# Side-chain swaps in a minibinder against a GST C-terminal domain-containing protein

The starting design is a 74-residue, three-helix minibinder that rests on a mostly helical patch of its target, a GST C-terminal domain-containing protein from Pseudomonadota. All structures and binding effects described here are inferred by computation, and none has been observed experimentally.

Target sequence: MAPDSNTRTETLNWLFWQMGAGPLLGGGFGHFYAYAPEKIEYAIDRYAMEAKRQLDVLDRQLGEHRFVAGADYTIADMAIWPWYGQVVLNQVYGAAEFLDAKSYANVMRWAEEIAARPAVRRGRRVNKVMGPPEEQLAERHSAADFD

Starting design: SNDEEVHYLLEFVIYRRVAGGISSKNFMRLIAALDDIIDEVLEEHADDDDDDEEERLDRLADIALARIEAFLAQ

The predicted pose of the binder on its target:
């Protein structure tokens, strides 16, 4: 848990951000860009706009702080990285060039730092635990999670 | 090393469970209980005879995830 009251509050705020933002990245953009049986350009473009807005939010935060909630690595980073870290490192969807992921320099720095952590490397190797990213990540962040 | 195991399981469980989707209600319940659940799993398996730390941690991660699913279902 975070070491002080302000860091704890920021950690929770960013965890809630991920809960709202993640389904739009995975269930929206990831689904239509990478997995949908039919390519619907309007849907892809609309979700790409939202994905880029989310990356901009994250990039501005990481321009002011080493980690999402501040100076310390917290559970907020752990929860956000599987979505946004993997996307910008082109480890899911194959969309890094399409999203111009390298333009989000602070997200890139953060993503590479966390990718090197042993628990993250091991967690990524356990593919049976995560079924297809679209089915596990996007669909579990459905409209019911916003009620 | 116990601290390292706790941190590994915390990171791994958060990677799998929170990224997989969770309601705001269940998120708060999870955050309040997560450390205790991981500590219980580690204590219950402290004497396991595993040859490979990586295999041990992967198995414990599966156990922790199942326990978290059961906790959240209450």
């Amino acid at each position: 848990m975070a070491p002080d009251s302000n860091t704890r509050t920021e950690t929770l705020n960013w965890l809630f951000w991920q809960m709202g933002a993640g389904p739009l990245l995975g269930g929206g953009f990831g689904h239509f860009y990478a997995y949908a049986p039919e390519k619907i350009e309007y849907a892809i473009d609309r979700y790409a706009m939202e994905a880029k807005r989310q990356l901009d939010v994250l990039d501005r935060q990481l321009g002011e702080h080493r980690f999402v909630a501040g100076a310390d690595y917290t559970i907020a980073d752990m929860a956000i990285w599987p979505w946004y870290g993997q996307v910008v490192l082109n480890q899911v969807y194959g969309a890094a060039e399409f999203l111009d992921a390298k333009s989000y320099a602070n997200v890139m720095r953060w993503a590479e730092e966390i990718a090197a952590r042993p628990a993250v490397r091991r967690g990524r190797r356990v593919n049976k635990v995560m079924g297809p990213p679209e089915e596990q990540l996007a669909e579990r962040h459905s409209a019911a999670d916003f009620d | 090393s116990n601290d390292e195991e706790v941190h590994y399981l915390l990171e791994f469980v958060i990677y799998r469970r929170v990224a997989g989707g969770i309601s705001s209600k269940n998120f708060m319940r999870l955050i309040a209980a997560l450390d205790d659940i991981i500590d219980e799993v580690l204590e219950e398996h402290a004497d396991d005879d595993d040859d490979d730390e990586e295999e041990r941690l992967d198995r414990l991660a599966d156990i922790a995830l199942a326990r978290i699913e059961a906790f959240l279902a209450q």

Binder helix 1 supplies most of the contacts. Its Tyr8 and Phe12 lie along the target stretch from Ala119 to Val126, Glu11 forms a salt bridge with target Arg117, and Tyr15 sits against target Trp81 and Pro82. Binder Leu10, Ile14 and Val18 cover target Ile75, Met78 and Ala79. On binder helix 2, Phe27, Met28 and Ile31 meet target Leu15, Phe16, Met19 and Ile75.

Each mutant carries one swap in the binder and is compared with the template, meaning the best design so far.

## 1. p.Leu10Arg

Leu10, on binder helix 1, rests against target Met78. Predicted affinity rises sharply with arginine in its place, and this mutant becomes the template. Arg10 has no stable target contact. Binder Ser24 picks up target Met19, while binder Ile14 leaves target Ile75. The contacts do not readily explain so large a gain.

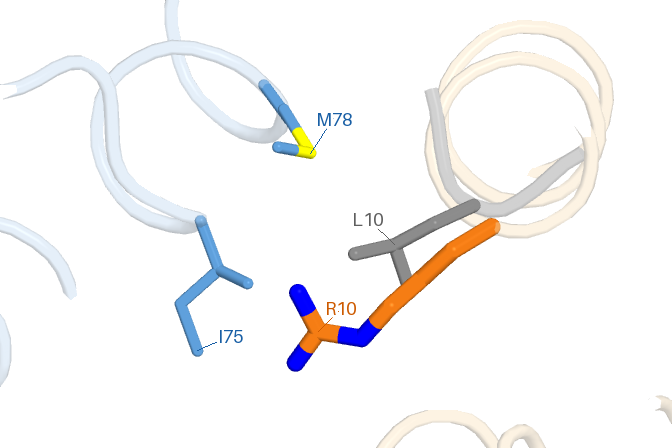
Position 10 in p.Leu10Arg with target Ile75 and Met78, showing the old side chain in gray, the new one in orange and target residues in blue. The close-ups each come from a single predicted structure, whose polar contacts are dashed; the text counts only contacts that most of the models share.

## 2. p.Phe12Arg

The Phe12 ring on helix 1 lies over target Arg122 and Gly123. The calculation strongly disfavors arginine here. Arg12 keeps those contacts and adds target Ala119, but it brings a positive charge close to Arg122, and repulsion is a likely cost. Binder Val18 also loses a backbone hydrogen bond to target Trp83.

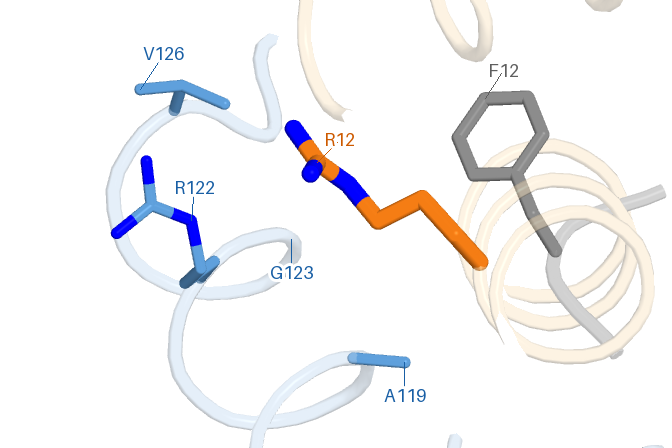
The p.Phe12Arg swap beside target Ala119, Arg122 and Gly123.

## 3. p.Phe12Tyr

This swap adds a hydroxyl to the same ring over target Arg122 and Gly123. It is predicted to be very helpful and joins Arg10 in the template. Tyr12 preserves the packing and hydrogen-bonds to Arg122. That arginine also trades its salt bridge with binder Glu54 for one with binder Asp62, and gains a backbone hydrogen bond with binder Asp58. The hydroxyl may help organize this polar cluster.

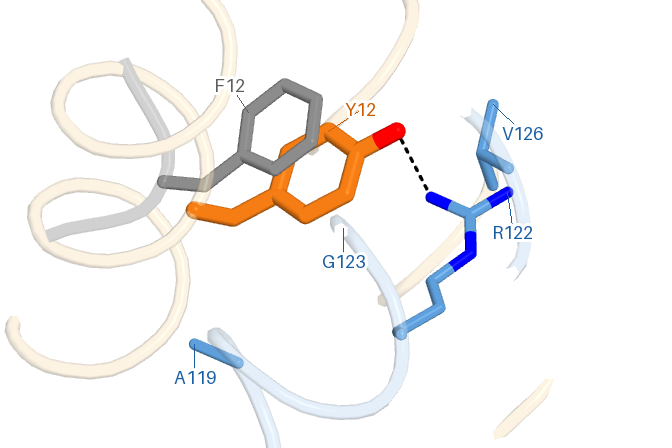
Target Arg122, Gly123 and Val126 around p.Phe12Tyr.

## 4. p.Gly20Pro

Gly20, toward the end of helix 1, only grazes target Gln136. With proline, predicted affinity falls, so glycine stays. Pro20 finds no lasting partner, and the backbone hydrogen bonds from binder Val18 to target Trp83 and binder Asp58 to target Arg122 disappear. Proline's rigid ring and missing amide hydrogen may distort the helix end.

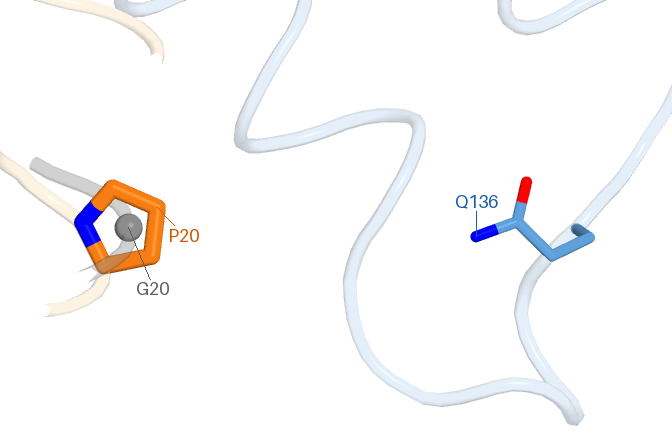
The p.Gly20Pro swap with target Gln136.

## 5. p.Asp35Lys

Asp35 sits on helix 2 without a persistent target contact. Reversing its charge is predicted to be very harmful, and the template is unchanged. Lys35 has no steady contact either, yet the binder shifts. Its Tyr12 and Asp58 lose hydrogen bonds to target Arg122, and its Arg17 parts from target Glu139. No local contact accounts for the movement.

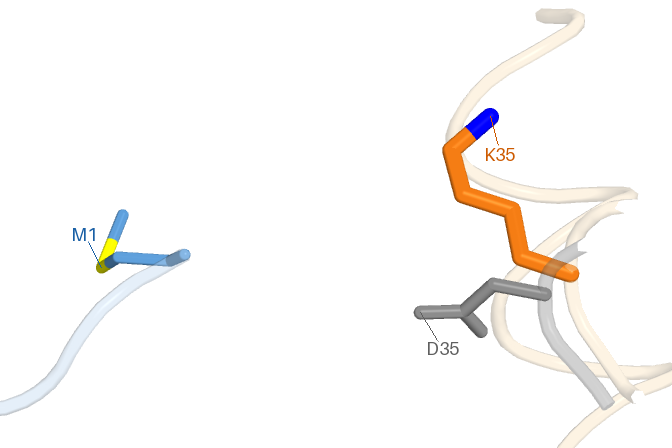
The p.Asp35Lys swap with target Met1.

## 6. p.Asp62Tyr

From helix 3, Asp62 forms a salt bridge with target Arg122. Tyrosine is heavily disfavored by the calculation. Tyr62 does not settle on the target, binder Tyr12 and Asp58 lose their hydrogen bonds to Arg122, and binder Arg16 loses its bond to target Asn127. The aspartate probably holds Arg122 where its other partners can reach it.

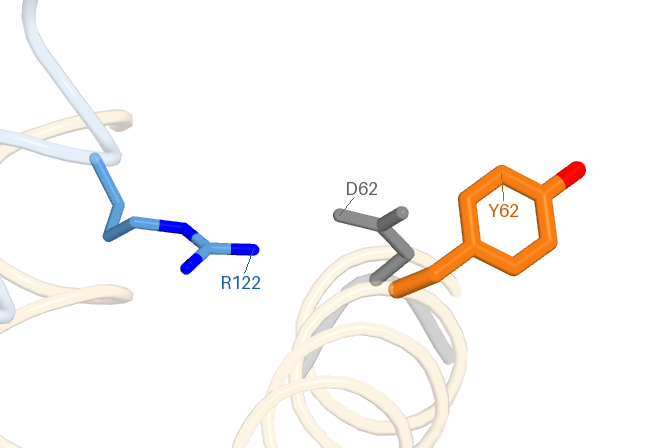
Target Arg122 beside p.Asp62Tyr.

## 7. p.Ala19Leu

Ala19 on helix 1 lightly brushes target Pro82, Trp83, Gln86, Asn127 and Gln136. Predicted affinity falls steeply when it becomes leucine. Leu19 packs against Asn127, but binder Arg16 loses its hydrogen bond to that residue. Binder Tyr15 also stops packing on Gln86, and binder Arg17 leaves target Glu139. The extra bulk seems to disturb neighboring contacts.

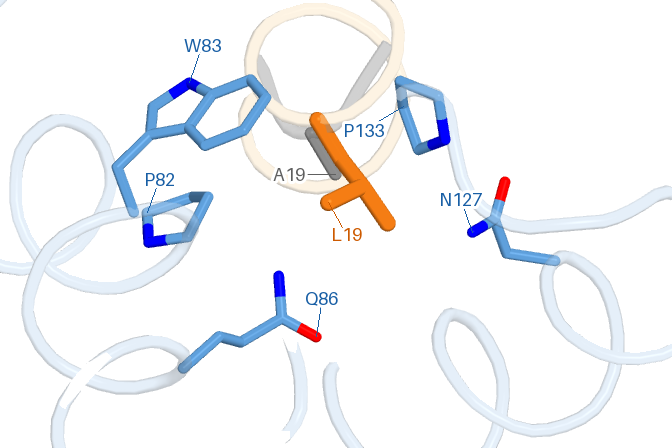
The p.Ala19Leu swap among target Pro82, Trp83, Gln86 and Asn127.

## 8. p.Arg16Thr

Arg16 extends from helix 1 across target Gly123 and Val126 to hydrogen-bond with Asn127. A large predicted loss of affinity follows the swap to threonine. Thr16 only skims those residues, probably because it is too short. Although binder Tyr12 and Ile14 gain some packing, the hydrogen bonds from binder Tyr12 to target Arg122 and binder Tyr15 to target Gln86 are lost.

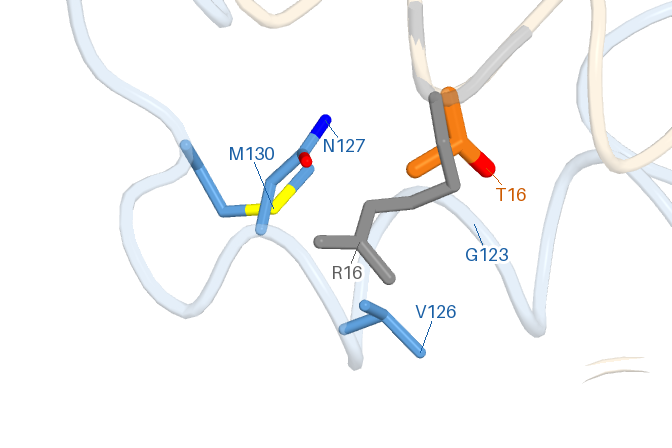
Target Gly123, Val126 and Asn127 around p.Arg16Thr.

## 9. p.Arg17Met

Arg17, also on helix 1, makes a salt bridge with target Glu139. The calculation favors methionine, which is carried forward with Arg10 and Tyr12. Met17 has no regular target contact, and binder Arg16 stops packing on target Val126, so the contacts leave the gain unexplained. The bridge may have been worth little, as is common for solvent-exposed ion pairs.

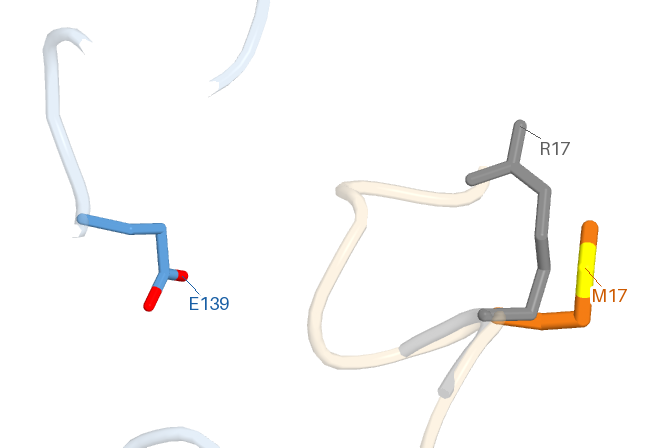
The p.Arg17Met swap with target Glu139.

## 10. p.Asp62Glu

Here Asp62, the helix 3 salt-bridge partner of target Arg122, is lengthened by a methylene group. The swap is predicted to be harmful, and aspartate remains. Glu62 merely grazes target Val126 and forms no bridge. Binder Arg16 regains Val126, but binder Tyr12 loses its hydrogen bond to Arg122. The site appears to need aspartate's geometry as well as its charge.

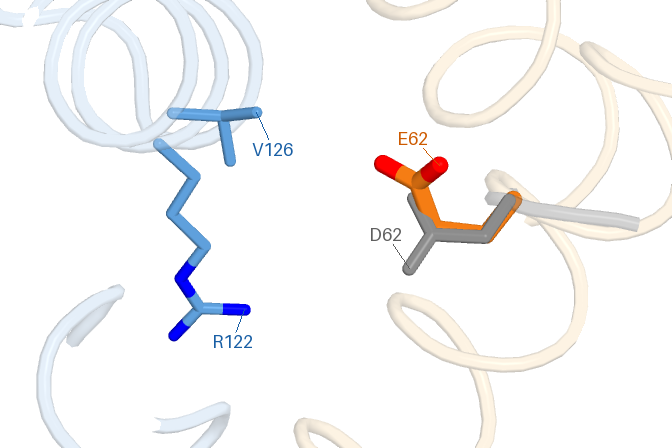
Target Arg122 and Val126 beside p.Asp62Glu.

## 11. p.Glu11Ile

Glu11 on helix 1 lies against target Tyr73, Met78 and Ala119 and pairs with Arg117. Isoleucine lowers predicted affinity by a wide margin. Ile11 retains that packing but cannot form the salt bridge, which suggests that the carboxylate is the valuable part of this side chain.

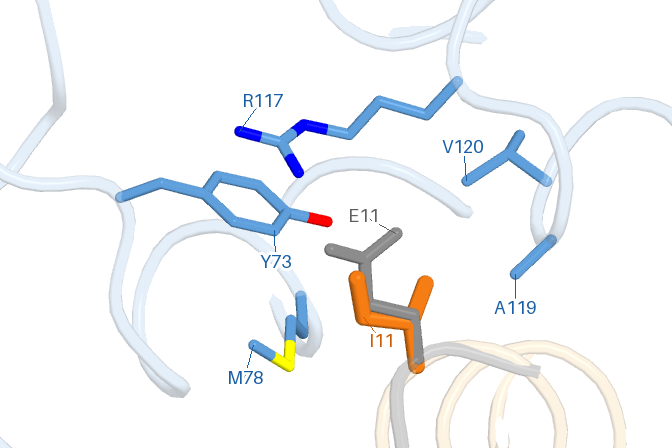
The p.Glu11Ile swap among target Tyr73, Met78, Arg117 and Ala119.

## 12. p.Ala19Met

In the current template, Ala19 makes only faint contact with target Pro82 and Asn127. Methionine is disfavored by the calculation. Met19 packs on target Pro82 and Trp83 and makes a backbone hydrogen bond to Arg140. Binder Glu11 and Ile14 gain contacts too, while binder Val18 comes off target Ala79. As with leucine, a larger side chain may compromise the helix's fit despite the added contacts.

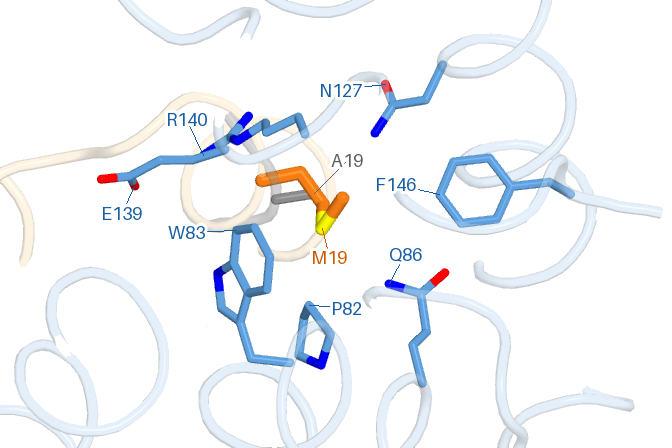
Target Pro82, Trp83 and Arg140 around p.Ala19Met.

## 13. p.Phe27Asp

Phe27 on helix 2 covers target Leu15 and Ala79. Aspartate is predicted to be severely harmful. Asp27 holds no contact and the binder repositions, with its Ile31 moving onto Leu15. The links from binder Arg16 to target Asn127 and binder Asp62 to target Arg122 break. A small charged group is likely a poor match for this hydrophobic surface.

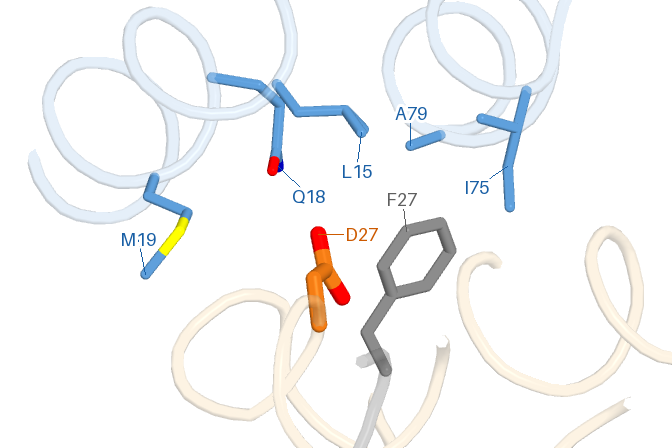
The p.Phe27Asp swap near target Leu15, Met19 and Ala79.

## 14. p.Tyr12Phe

Tyr12 lies on target Arg122 and Gly123 and hydrogen-bonds to the arginine. Predicted affinity falls when phenylalanine is restored, so tyrosine is kept. Phe12 packs on the same residues without the hydrogen bond, and binder Glu11 gains contacts with target Tyr73, Arg117 and Val120. The reversal supports a real role for the hydroxyl in the model.

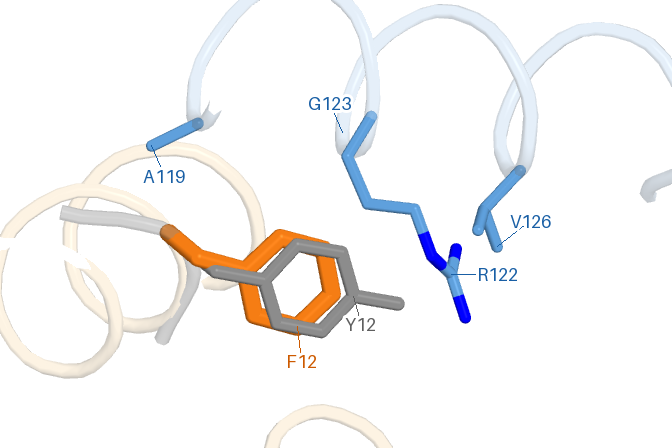
Target Ala119, Arg122 and Gly123 beside p.Tyr12Phe.

## 15. p.Tyr8Lys

Early in helix 1, Tyr8 leans on target Pro118 and Ala119. The calculation strongly disfavors lysine. Lys8 makes no sustained contact, and the binder slides into a different position. Its Tyr12 gives up target Gly123 and the bond to Arg122, and its Tyr15 loses the bond to target Gln86. The flat ring probably helps seat this end of the helix.

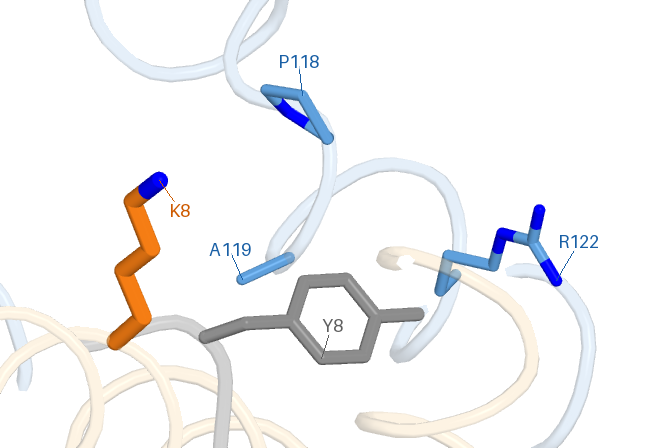
The p.Tyr8Lys swap with target Pro118, Ala119 and Arg122.

## 16. p.Ala19Arg

Ala19, just within reach of target Pro82 and Asn127, is exchanged for arginine. The result is a drop in predicted affinity. Arg19 packs against target Pro82 and Arg140, placing like charges close together. Repulsion may contribute, but uncharged leucine and methionine also fare worse than alanine, making size the likelier shared cause.

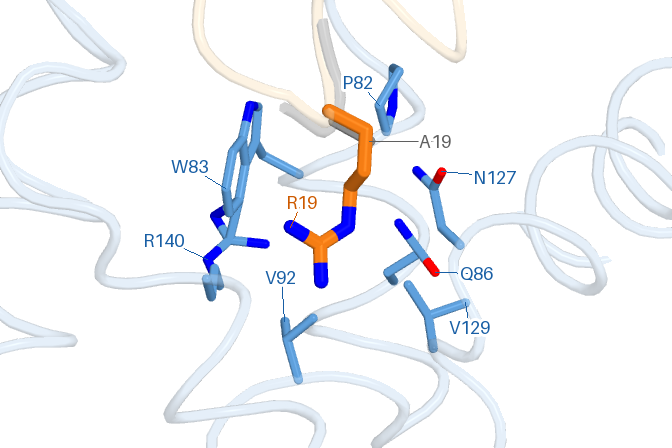
Target Pro82, Asn127 and Arg140 around p.Ala19Arg.

## 17. p.Tyr8Ile

The Tyr8 ring that rests on target Pro118 and Ala119 is replaced with a branched aliphatic group. Predicted affinity falls markedly. Ile8 scarcely reaches Ala119, and binder Tyr12 and Asp62 both lose their polar links to target Arg122. Taken with the lysine mutant, this suggests the site needs a broad ring, with hydrophobicity alone being insufficient.

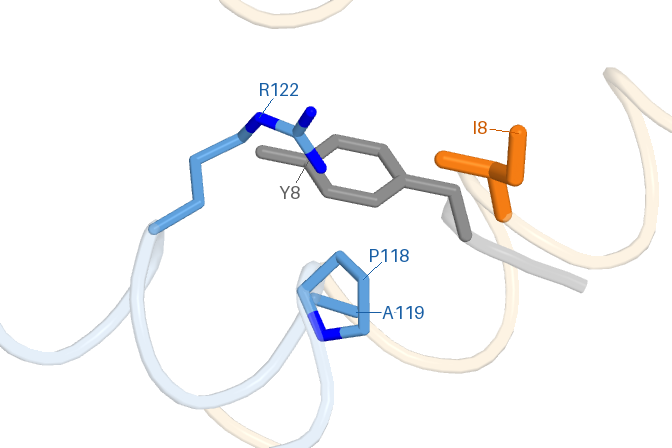
The p.Tyr8Ile swap beside target Pro118, Ala119 and Arg122.

## 18. p.Tyr15Met

Tyr15 on helix 1 nestles among target Trp81, Pro82, Gln86, Gly123 and Arg124, with a hydrogen bond to Gln86. Methionine is predicted to do substantial harm. Met15 keeps Trp81 and Pro82 and adds target Met78 and Val120, but abandons Gln86, Gly123 and Arg124. Binder Arg16 also loses its bond to target Asn127. A slim, flexible chain apparently cannot span the pocket as the ring does.

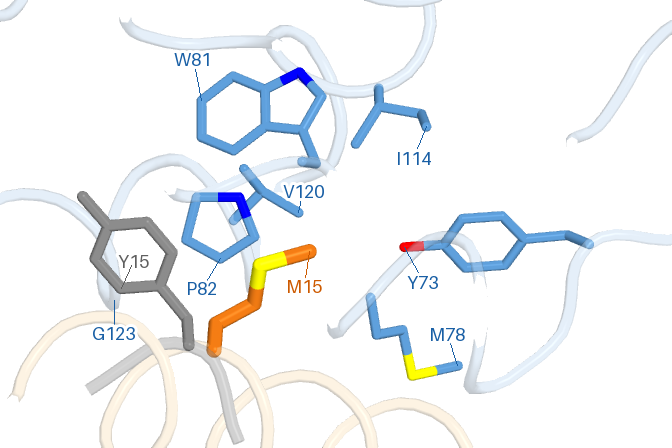
The p.Tyr15Met swap among target Met78, Trp81, Pro82 and Val120.

## 19. p.Tyr15Phe

This swap removes the Tyr15 hydroxyl that bonds to target Gln86, leaving the ring that lies between target Trp81, Pro82, Gly123 and Arg124. It is predicted to be harmless, with essentially no change, and the template keeps tyrosine. Phe15 retains all the packing and adds target Val120. The ring therefore seems to matter much more than the hydrogen bond.

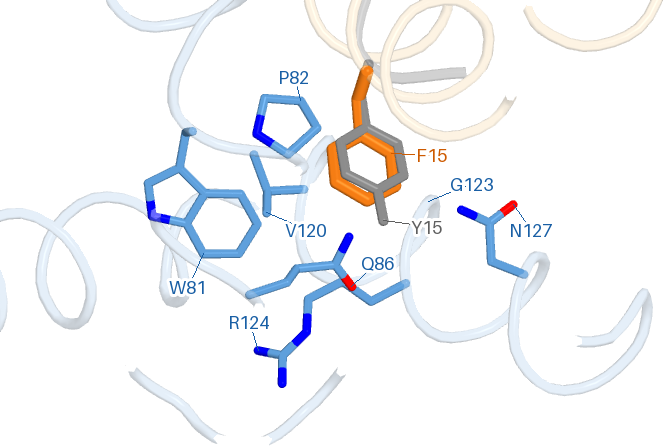
Target Trp81, Pro82, Gln86 and Arg124 around p.Tyr15Phe.

## The final design and what the target wants

The best design is mutant 9, which combines p.Leu10Arg, p.Phe12Tyr and p.Arg17Met. The calculation favors it strongly over the start and models its interface with confidence.

Final design: SNDEEVHYLREYVIYRMVAGGISSKNFMRLIAALDDIIDEVLEEHADDDDDDEEERLDRLADIALARIEAFLAQ

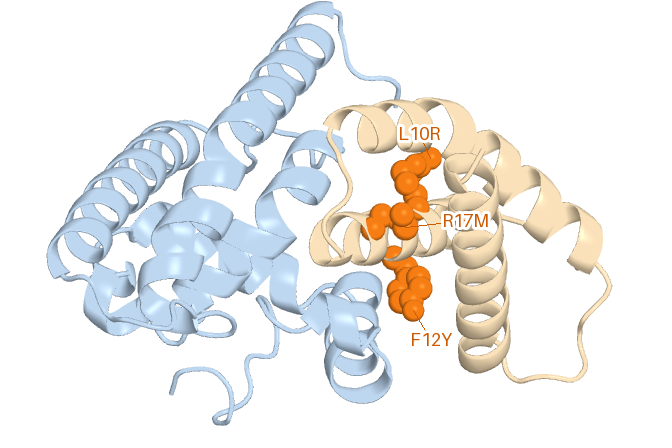
The final complex, with the target in pale blue, the binder in pale orange and side chains that differ from the start as orange spheres.

The predictions favor aromatic rings along binder helix 1: tyrosine at position 8 over target Pro118 and Ala119, tyrosine at 12 with its hydroxyl on target Arg122, and either tyrosine or phenylalanine at 15 against target Trp81 and Pro82. On helix 2, they favor keeping hydrophobic Phe27 over target Leu15 and Ala79.

The preferred polar contacts depend on both charge and reach. Binder Glu11 pairs with target Arg117, and the long binder Arg16 reaches target Asn127. Binder Asp62, which glutamate cannot match, joins binder Asp58 and Tyr12 around target Arg122. Arg10 and Met17 are also favored, although neither has a steady target contact.

The predictions argue against a positive charge at binder position 12, the larger side chains tried at 19, proline at 20, lysine at 35, and removal of the rings at 8, 15 or 27.